User: How does this starting nanobody sit on its target, a gamma-glutamylcyclotransferase family protein from Gammaproteobacteria?

Target: MKNRVAVYGTLKQGLANHHYLEKARFLGKDSVTNLVLYDLGPYPGAKLATSKGIEIEIYEVDSLTLAQLDQLEGVNRQNNEQGLYYRTQLKTRLGPAWVYIYNPSVNDRTPIRQGGWPLEKI

Starting nanobody: EVQLVESGGGVVQPGGSLRLSCAASGFTISNAVLYWYRQAAGIERELIASINKDGYTFYVDSVKGRFTISRDNSENTMYLQMNSLRAEDTGLYYCTAAERKYVNGRWTHGIYWGQGTLVTVSS

Structure prediction before any mutation:
Amino acid sequence: MKNRVAVYGTLKQGLANHHYLEKARFLGKDSVTNLVLYDLGPYPGAKLATSKGIEIEIYEVDSLTLAQLDQLEGVNRQNNEQGLYYRTQLKTRLGPAWVYIYNPSVNDRTPIRQGGWPLEKI
Amino acid sequence: EVQLVESGGGVVQPGGSLRLSCAASGFTISNAVLYWYRQAAGIERELIASINKDGYTFYVDSVKGRFTISRDNSENTMYLQMNSLRAEDTGLYYCTAAERKYVNGRWTHGIYWGQGTLVTVSS
């Protein structure tokens, strides 16, 4: 069974956790309008909300890699709201893909509604 | 209460070396991801290096080969060895730690920031 994962944070090419995807097949990039990102400092969190386009990278992963990503993201598949993140399906131009959604509140954070994380340096 | 306290900053000539330390209290670093950030005047704070709980390191291109992040879990301390320093390395250096916490039956995170130590590279 194919597992597609859409990533928007530290798992992206050239960032700190990309090594978890080192053996995964890169399928391409997309911009999606149903994610908003929040900068948490060392990593971002996503919420399902309308945006002007958030950049994602899409990878094909096996079940072992998906389990390792779930562990990395603190996912609780038996009770999604108890994990640090949960994963859900997101439509992409390359087909449905898993995306990790941040559970804790972001009410005190400025949203990133276009582009990606990390933000361009000034 | 959680604290991260940086030390080892100072004034150094180009080509010189400094070793920064970050002592943690109020939590143990053994299961945390540890980071060094720097902030030059007028610029947003930038990540320069990280080390995860298993010792895997990441560096941004501008410091790769010159800087080395390390951790000593037994001393609850992390370090940044900075060699071949350049004028553009001048800035305020922050250590950061991210750990996962289990609170009231759910996972959340603790992200802790130090107050910074100043590094000035000038001739």

Expert: Every structure and binding outcome here is computed, and none is measured. Numbering runs sequentially along each chain, without an antibody scheme.

In the binder's CDR3 loop, I111 rests against target L40, P42 and Y43, while H109 hydrogen-bonds to target Y102. Binder R100 and W107 bond to the target's backbone. From CDR2, Y56 meets target H19 and F58 covers target G14, L15 and A16. CDR1's Y35 leans on target P42. In the framework, Y37 bonds to the backbone of target G41, and E46 forms a salt bridge with target K121.

User: Binder R106 lies against target Q82. R106A: keep or toss, binding-wise?

Expert: Either. Predicted binding is essentially unaffected, so the start remains the running best. Alanine only grazes Q82, which suggests that the long side chain's contact adds little.

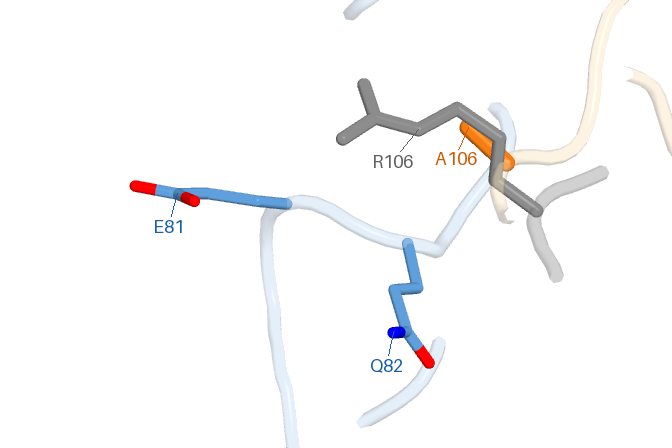
R106A near target E81 and Q82, with the old side chain gray, the new one orange and target residues blue. Throughout, dashed lines are the polar contacts of just the one model drawn; the discussion ignores those that don't recur across predictions.

User: Binder W107 shares a backbone-to-backbone hydrogen bond with that same Q82. With R106N and W107I, does the binder hold on any differently?

Expert: Not really; the prediction is about the same, and neither is adopted. N106 contacts Q82, while I107 keeps the bond and meets target G74, G83 and L84. A main-chain bond can plausibly survive a change of side chain.

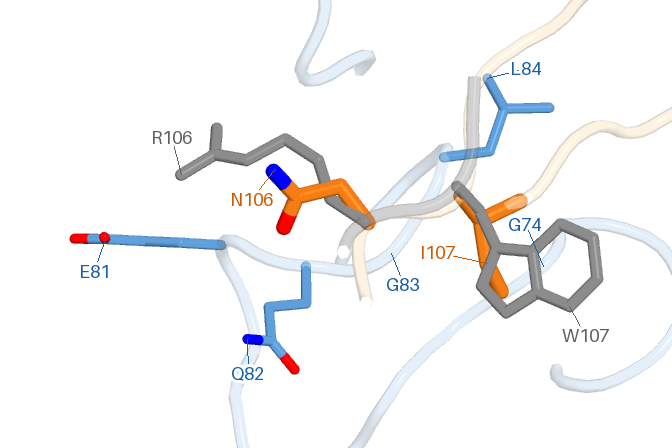
R106N and W107I beside target G74, Q82, G83 and L84.

User: Binder N52 has no consistent contact with the target. Is binding better after N52L, or not?

Expert: It's predicted to be worse, so N52 stays. Leucine just brushes target N17, H19 and Y20, perhaps placing a hydrophobic group near polar ones without burying it usefully.

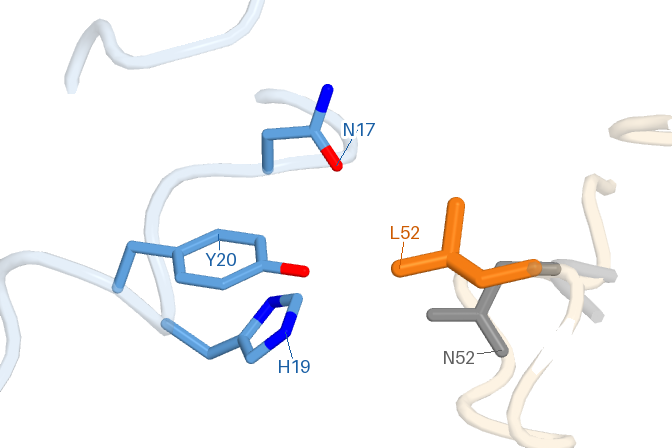
N52L with target N17, H19 and Y20.

User: Binder S50 grazes target A16, and R100 bonds to the backbone of target Q71 and L72. Is S50W with R100N an upgrade or a downgrade?

Expert: A large predicted downgrade. This design has no reliable placement on the target, so its contacts can't be read. Tryptophan may crowd the interface, or asparagine may be too short, but their effects aren't separable.

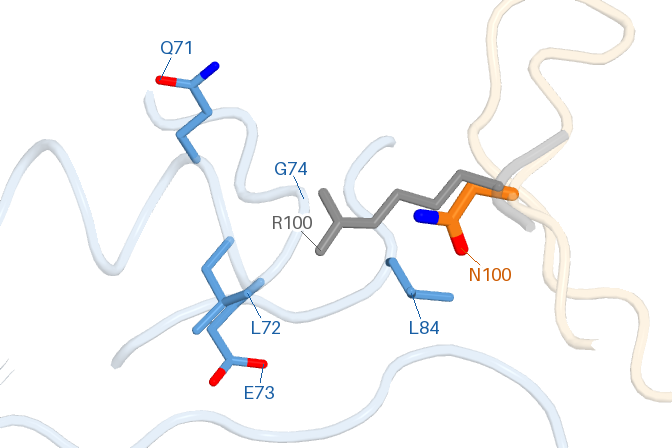
R100N near target Q71, L72, G74 and L84.

User: R100Y alone replaces that backbone-bonding arginine. Keep or toss?

Expert: Toss; modelled binding worsens sharply. Tyrosine bonds to the backbone of target G74 instead, and lies against G74 and L84. Its rigid ring may fit this spot less well than a flexible chain.

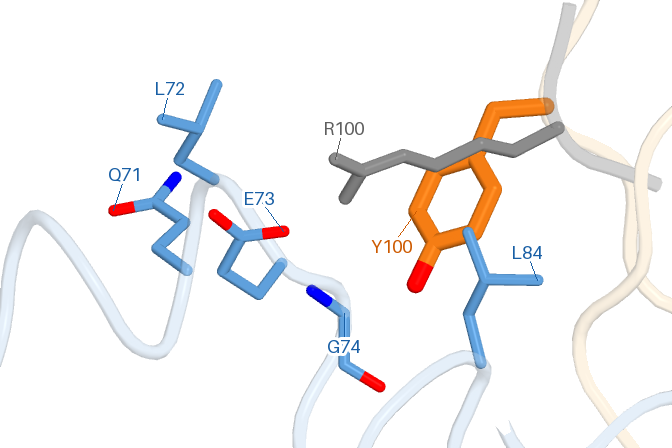
R100Y among target Q71, L72, G74 and L84.

User: Binder Y56 rests on target H19. If we swap in Y56T, does the hold change?

Expert: Yes, it's predicted to loosen. Threonine hardly reaches H19, so the broad aromatic ring probably supplies useful packing against the histidine.

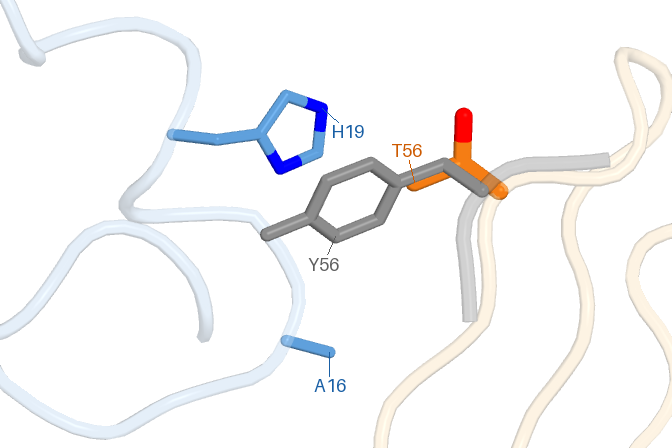
Y56T beside target A16 and H19.

User: Binder T96 lightly touches target P42, as T108 does target L84 and P104. Is binding better after T96S and T108S?

Expert: No, it's computed to be far worse. S96 still skims P42, and S108 skims only L84. Binder R100 loses its bond to target Q71 and gains contact with E73, while binder W107 picks up target G83. These shifts don't clearly explain so large a drop. One or both threonines may help shape the loop.

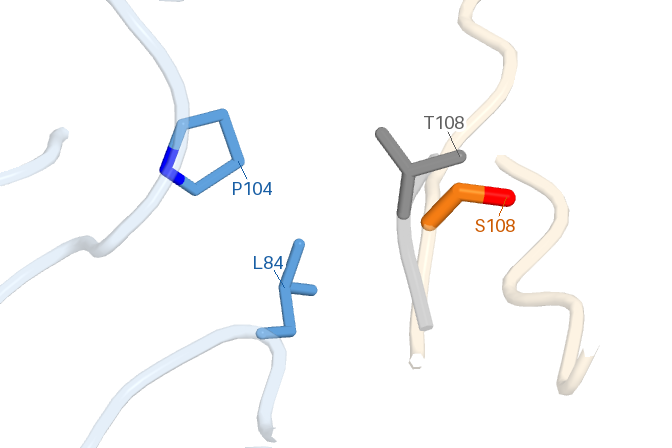
T108S with target L84 and P104.

User: Binder W107 bonds to target Q82, and I111 sits on target L40, P42 and Y43. Is W107N with I111Y an upgrade or a downgrade?

Expert: A steep downgrade in predicted binding, leaving the start as the running best. No dependable bound arrangement emerges. Tyrosine might be too bulky for the isoleucine's site, though either substitution could be responsible.

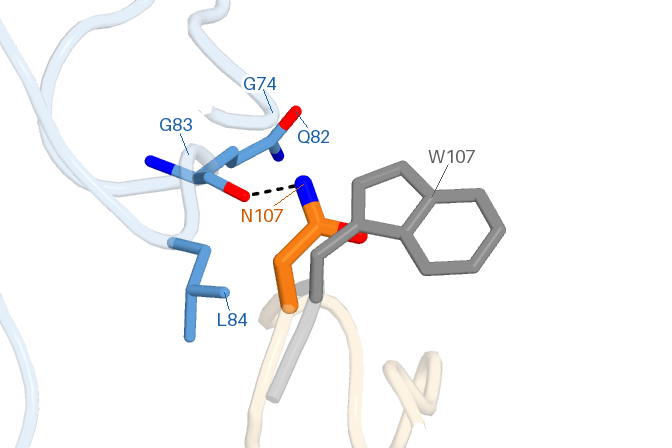
W107N near target G74, Q82, G83 and L84.

User: Binder R100 bonds to target Q71 and L72, while H109 contacts target L84 and bonds to Y102. R100M with H109N: keep or toss?

Expert: Keep; predicted binding improves greatly, and this becomes the running best. M100 lies against target G74 and L84. N109 hydrogen-bonds to both target Y43 and Y102 while still touching L84, and binder W107 gains contact with target G83.

The compact amide may suit the two tyrosine hydroxyls, and flexible, nonpolar methionine may settle well against the leucine. Neither substitution can take the credit alone.

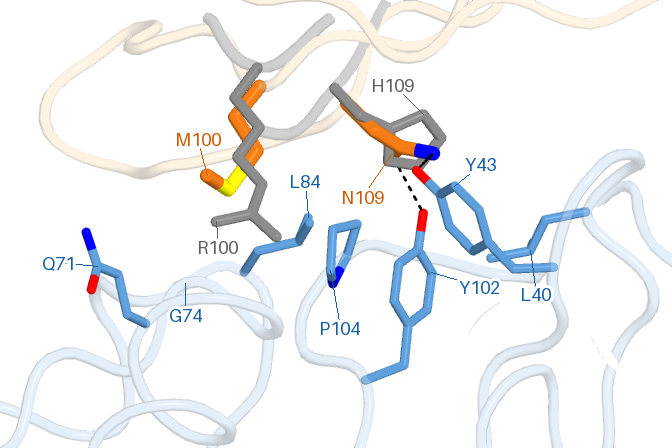
R100M and H109N among target Y43, G74, L84 and Y102.

User: With M100 on target G74 and L84, and N109 bonded to both tyrosines, does swapping in M100F and N109E alter the hold?

Expert: Yes, the modelled hold is much weaker. F100 touches L84 but loses G74. E109 still bonds to target Y43 and Y102 and presses against both, so those bonds alone aren't enough. The cost may come from burying a charge, from the stiff ring, or from both.

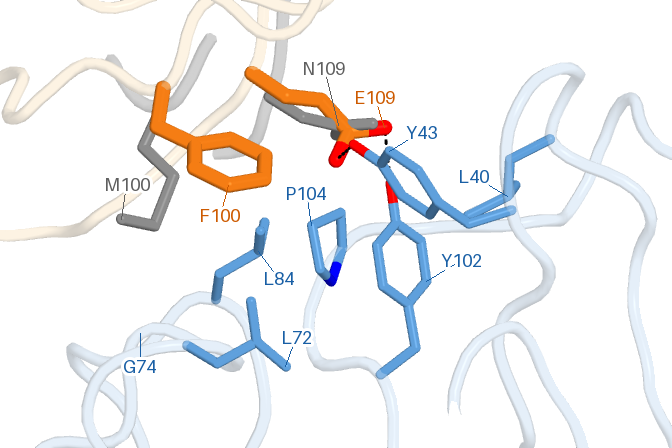
M100F and N109E with target Y43, G74, L84 and Y102.

User: Binder N109 bridges those tyrosines, and I111 covers target L40, P42 and Y43. Is binding better after N109H and I111L, or not?

Expert: It's far worse in the prediction. H109 bonds to both tyrosines, but L111 retains only P42. Leucine's different branching may fit the patch poorly, although the return to histidine could also contribute.

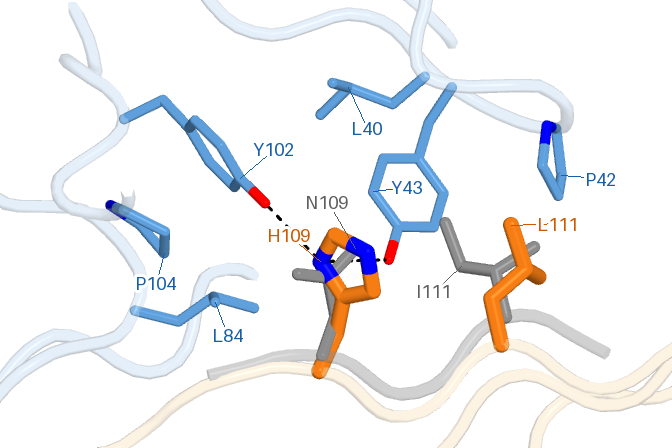
N109H and I111L near target L40, P42, Y43 and Y102.

User: In the running best, G105 grazes target Q82, and R106 grazes target E81 and Q82. Is G105I with R106H an upgrade or a downgrade?

Expert: Neither; it's a sideways move in predicted binding and isn't carried forward. I105 remains at the fringe of Q82. H106 rests on Q82 and bonds to the backbone of E81, but added contacts here seem to be worth little.

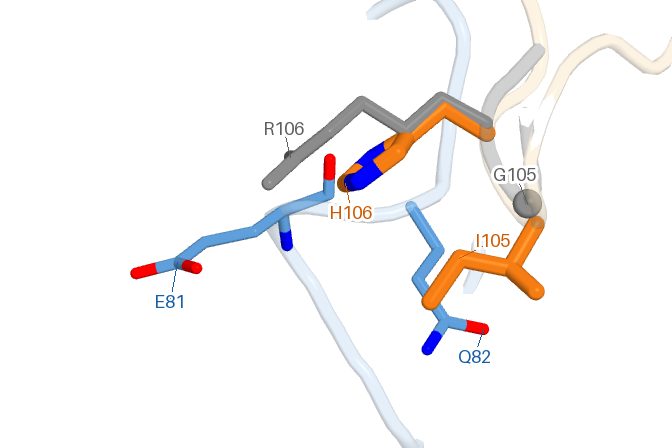
G105I and R106H beside target E81 and Q82.

User: Binder S50 brushes target A16, and T108 brushes target L84 and P104. S50D with T108S: keep or toss?

Expert: Toss; expected binding falls a long way, and the binder can't be placed with confidence. Both designs containing T108S fare badly, but so do both that alter S50, so the cause stays unresolved.

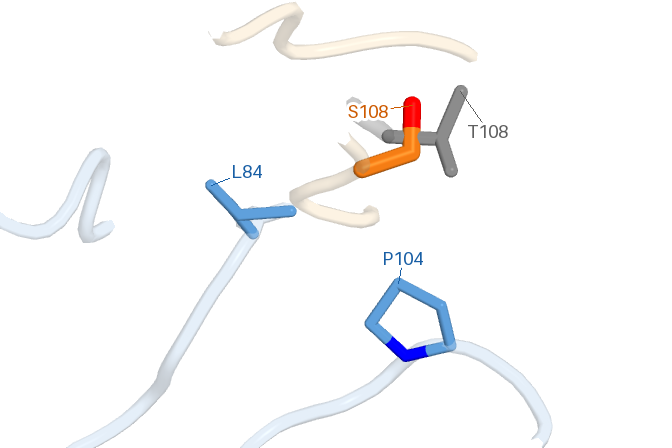
T108S near target L84 and P104, with the variant laid onto the earlier design's pose.

User: If we swap in just I111W, where isoleucine meets target L40, P42 and Y43, does the binder hold on differently?

Expert: Yes, it's predicted to lose much of its hold. There is no trustworthy pose to inspect, but tryptophan's double ring is plausibly too large for the space that isoleucine fills.

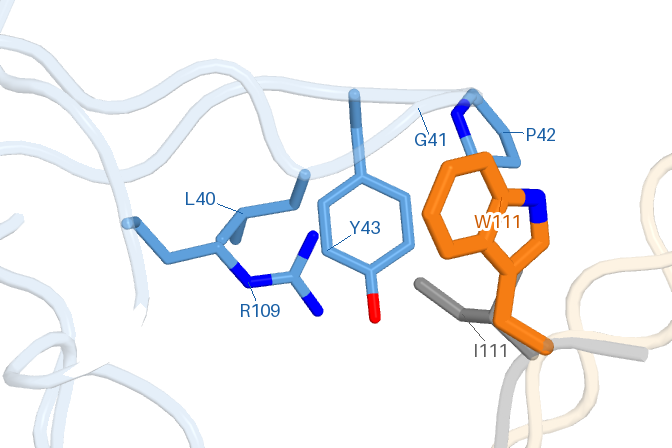
I111W with target L40, G41, P42 and Y43.

User: Binder W107 bonds to target Q82 and lies on G83 and L84, while I111 occupies the target patch around P42. Is binding better after W107Y and I111T?

Expert: No, it's modelled as far worse. Y107 preserves the tryptophan's contacts, whereas T111 keeps P42 and loses target L40 and Y43. That casts suspicion on the smaller, more polar threonine.

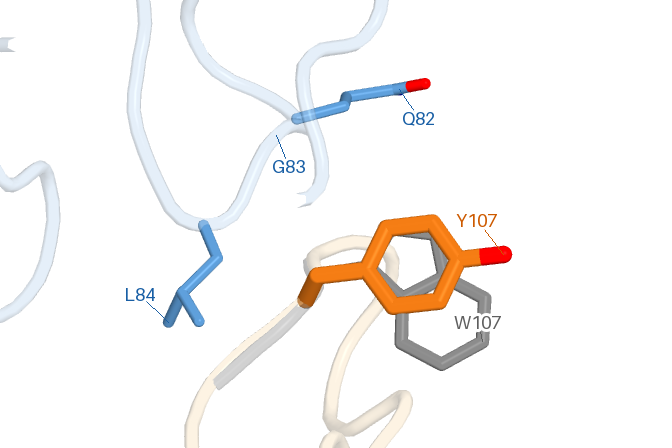
W107Y beside target Q82, G83 and L84.

User: Is W107Y alone, at that contact with target Q82, G83 and L84, an upgrade or a downgrade?

Expert: Neither; predicted binding is about level, and the running best stands. Tyrosine keeps both the backbone bond and the packing. This points to I111T as the source of the previous design's loss.

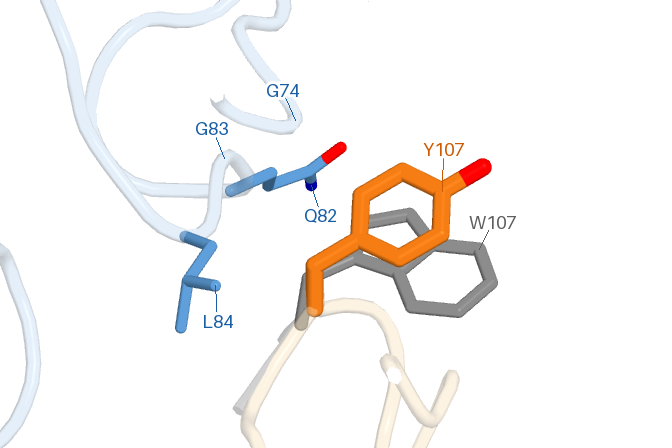
W107Y with target G74, Q82, G83 and L84.

User: W107T replaces the same tryptophan on target Q82, G83 and L84. Keep or toss?

Expert: Keep; computed binding improves, and T107 joins M100 and N109 in the running best. Threonine maintains the backbone bond and the same packing partners, so its own contacts don't explain the gain. Binder M100 now also reaches target E73. Threonine favors extended backbones and may help the loop settle.

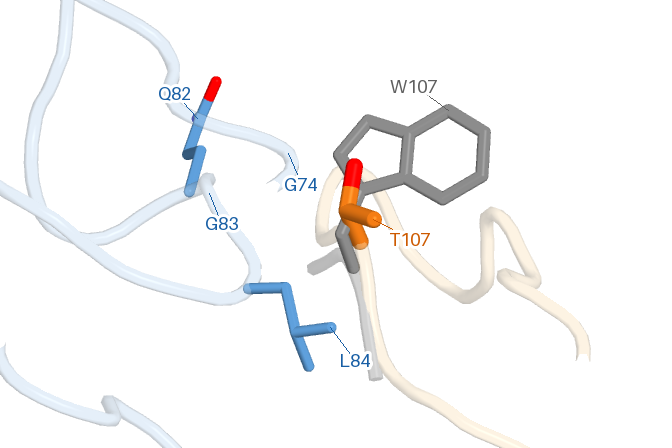
W107T near target G74, Q82, G83 and L84.

User: Binder I111 still rests on target L40, P42 and Y43. If we swap in I111A, does the hold change?

Expert: Yes, the predicted hold weakens greatly, so I111 stays. No convincing bound structure emerges. Alanine's methyl group is probably too small to cover the patch.

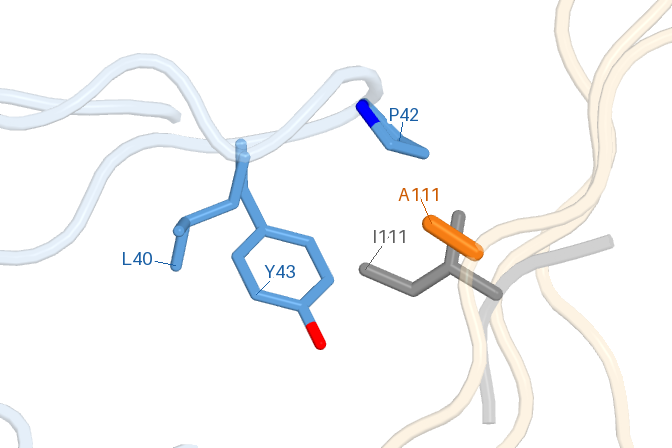
I111A beside target L40, P42 and Y43.

User: Which design is best overall?

Expert: The one carrying R100M, W107T and H109N. It has a confidently modelled interface and is predicted to bind far better than the start.

Final nanobody: EVQLVESGGGVVQPGGSLRLSCAASGFTISNAVLYWYRQAAGIERELIASINKDGYTFYVDSVKGRFTISRDNSENTMYLQMNSLRAEDTGLYYCTAAEMKYVNGRTTNGIYWGQGTLVTVSS

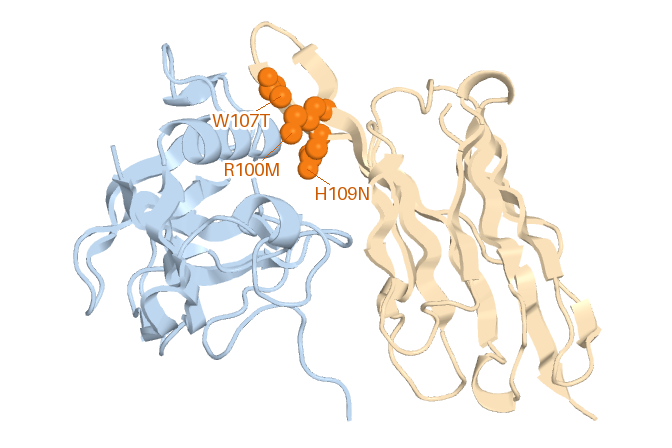
The whole final complex, with the target pale blue, the binder pale orange and side chains that differ from the start as orange spheres.

User: What does this target want from a binder?

Expert: The predictions favor a CDR3 that closely fits the target surface formed by L40, P42, Y43, L84 and Y102. Isoleucine at binder position 111 is the clearest preference. Tryptophan and alanine each do much worse alone, threonine appears to as well, and leucine and tyrosine occur only in poor paired designs.

They also favor flexible, nonpolar M100 against target E73, G74 and L84, together with a neutral amide, N109, bonding to target Y43 and Y102. That gain belongs to the pair. Binder position 107 bonds to target Q82 through its backbone and needs no large ring, with threonine the best residue tried. Binder positions 105 and 106 appear tolerant.

Outside CDR3, the favored design keeps aromatic Y56 on target H19. Binder Y35, F58 and W113 add packing and E46 supplies a salt bridge, though no substitution tests them.

The predictions argue against resizing I111, putting an aromatic ring at binder position 100, shortening Y56 to threonine or replacing N52 with leucine. Binder S50, T96 and T108 are also safest left alone: they make little contact, yet every paired design that changes them is predicted to bind far worse.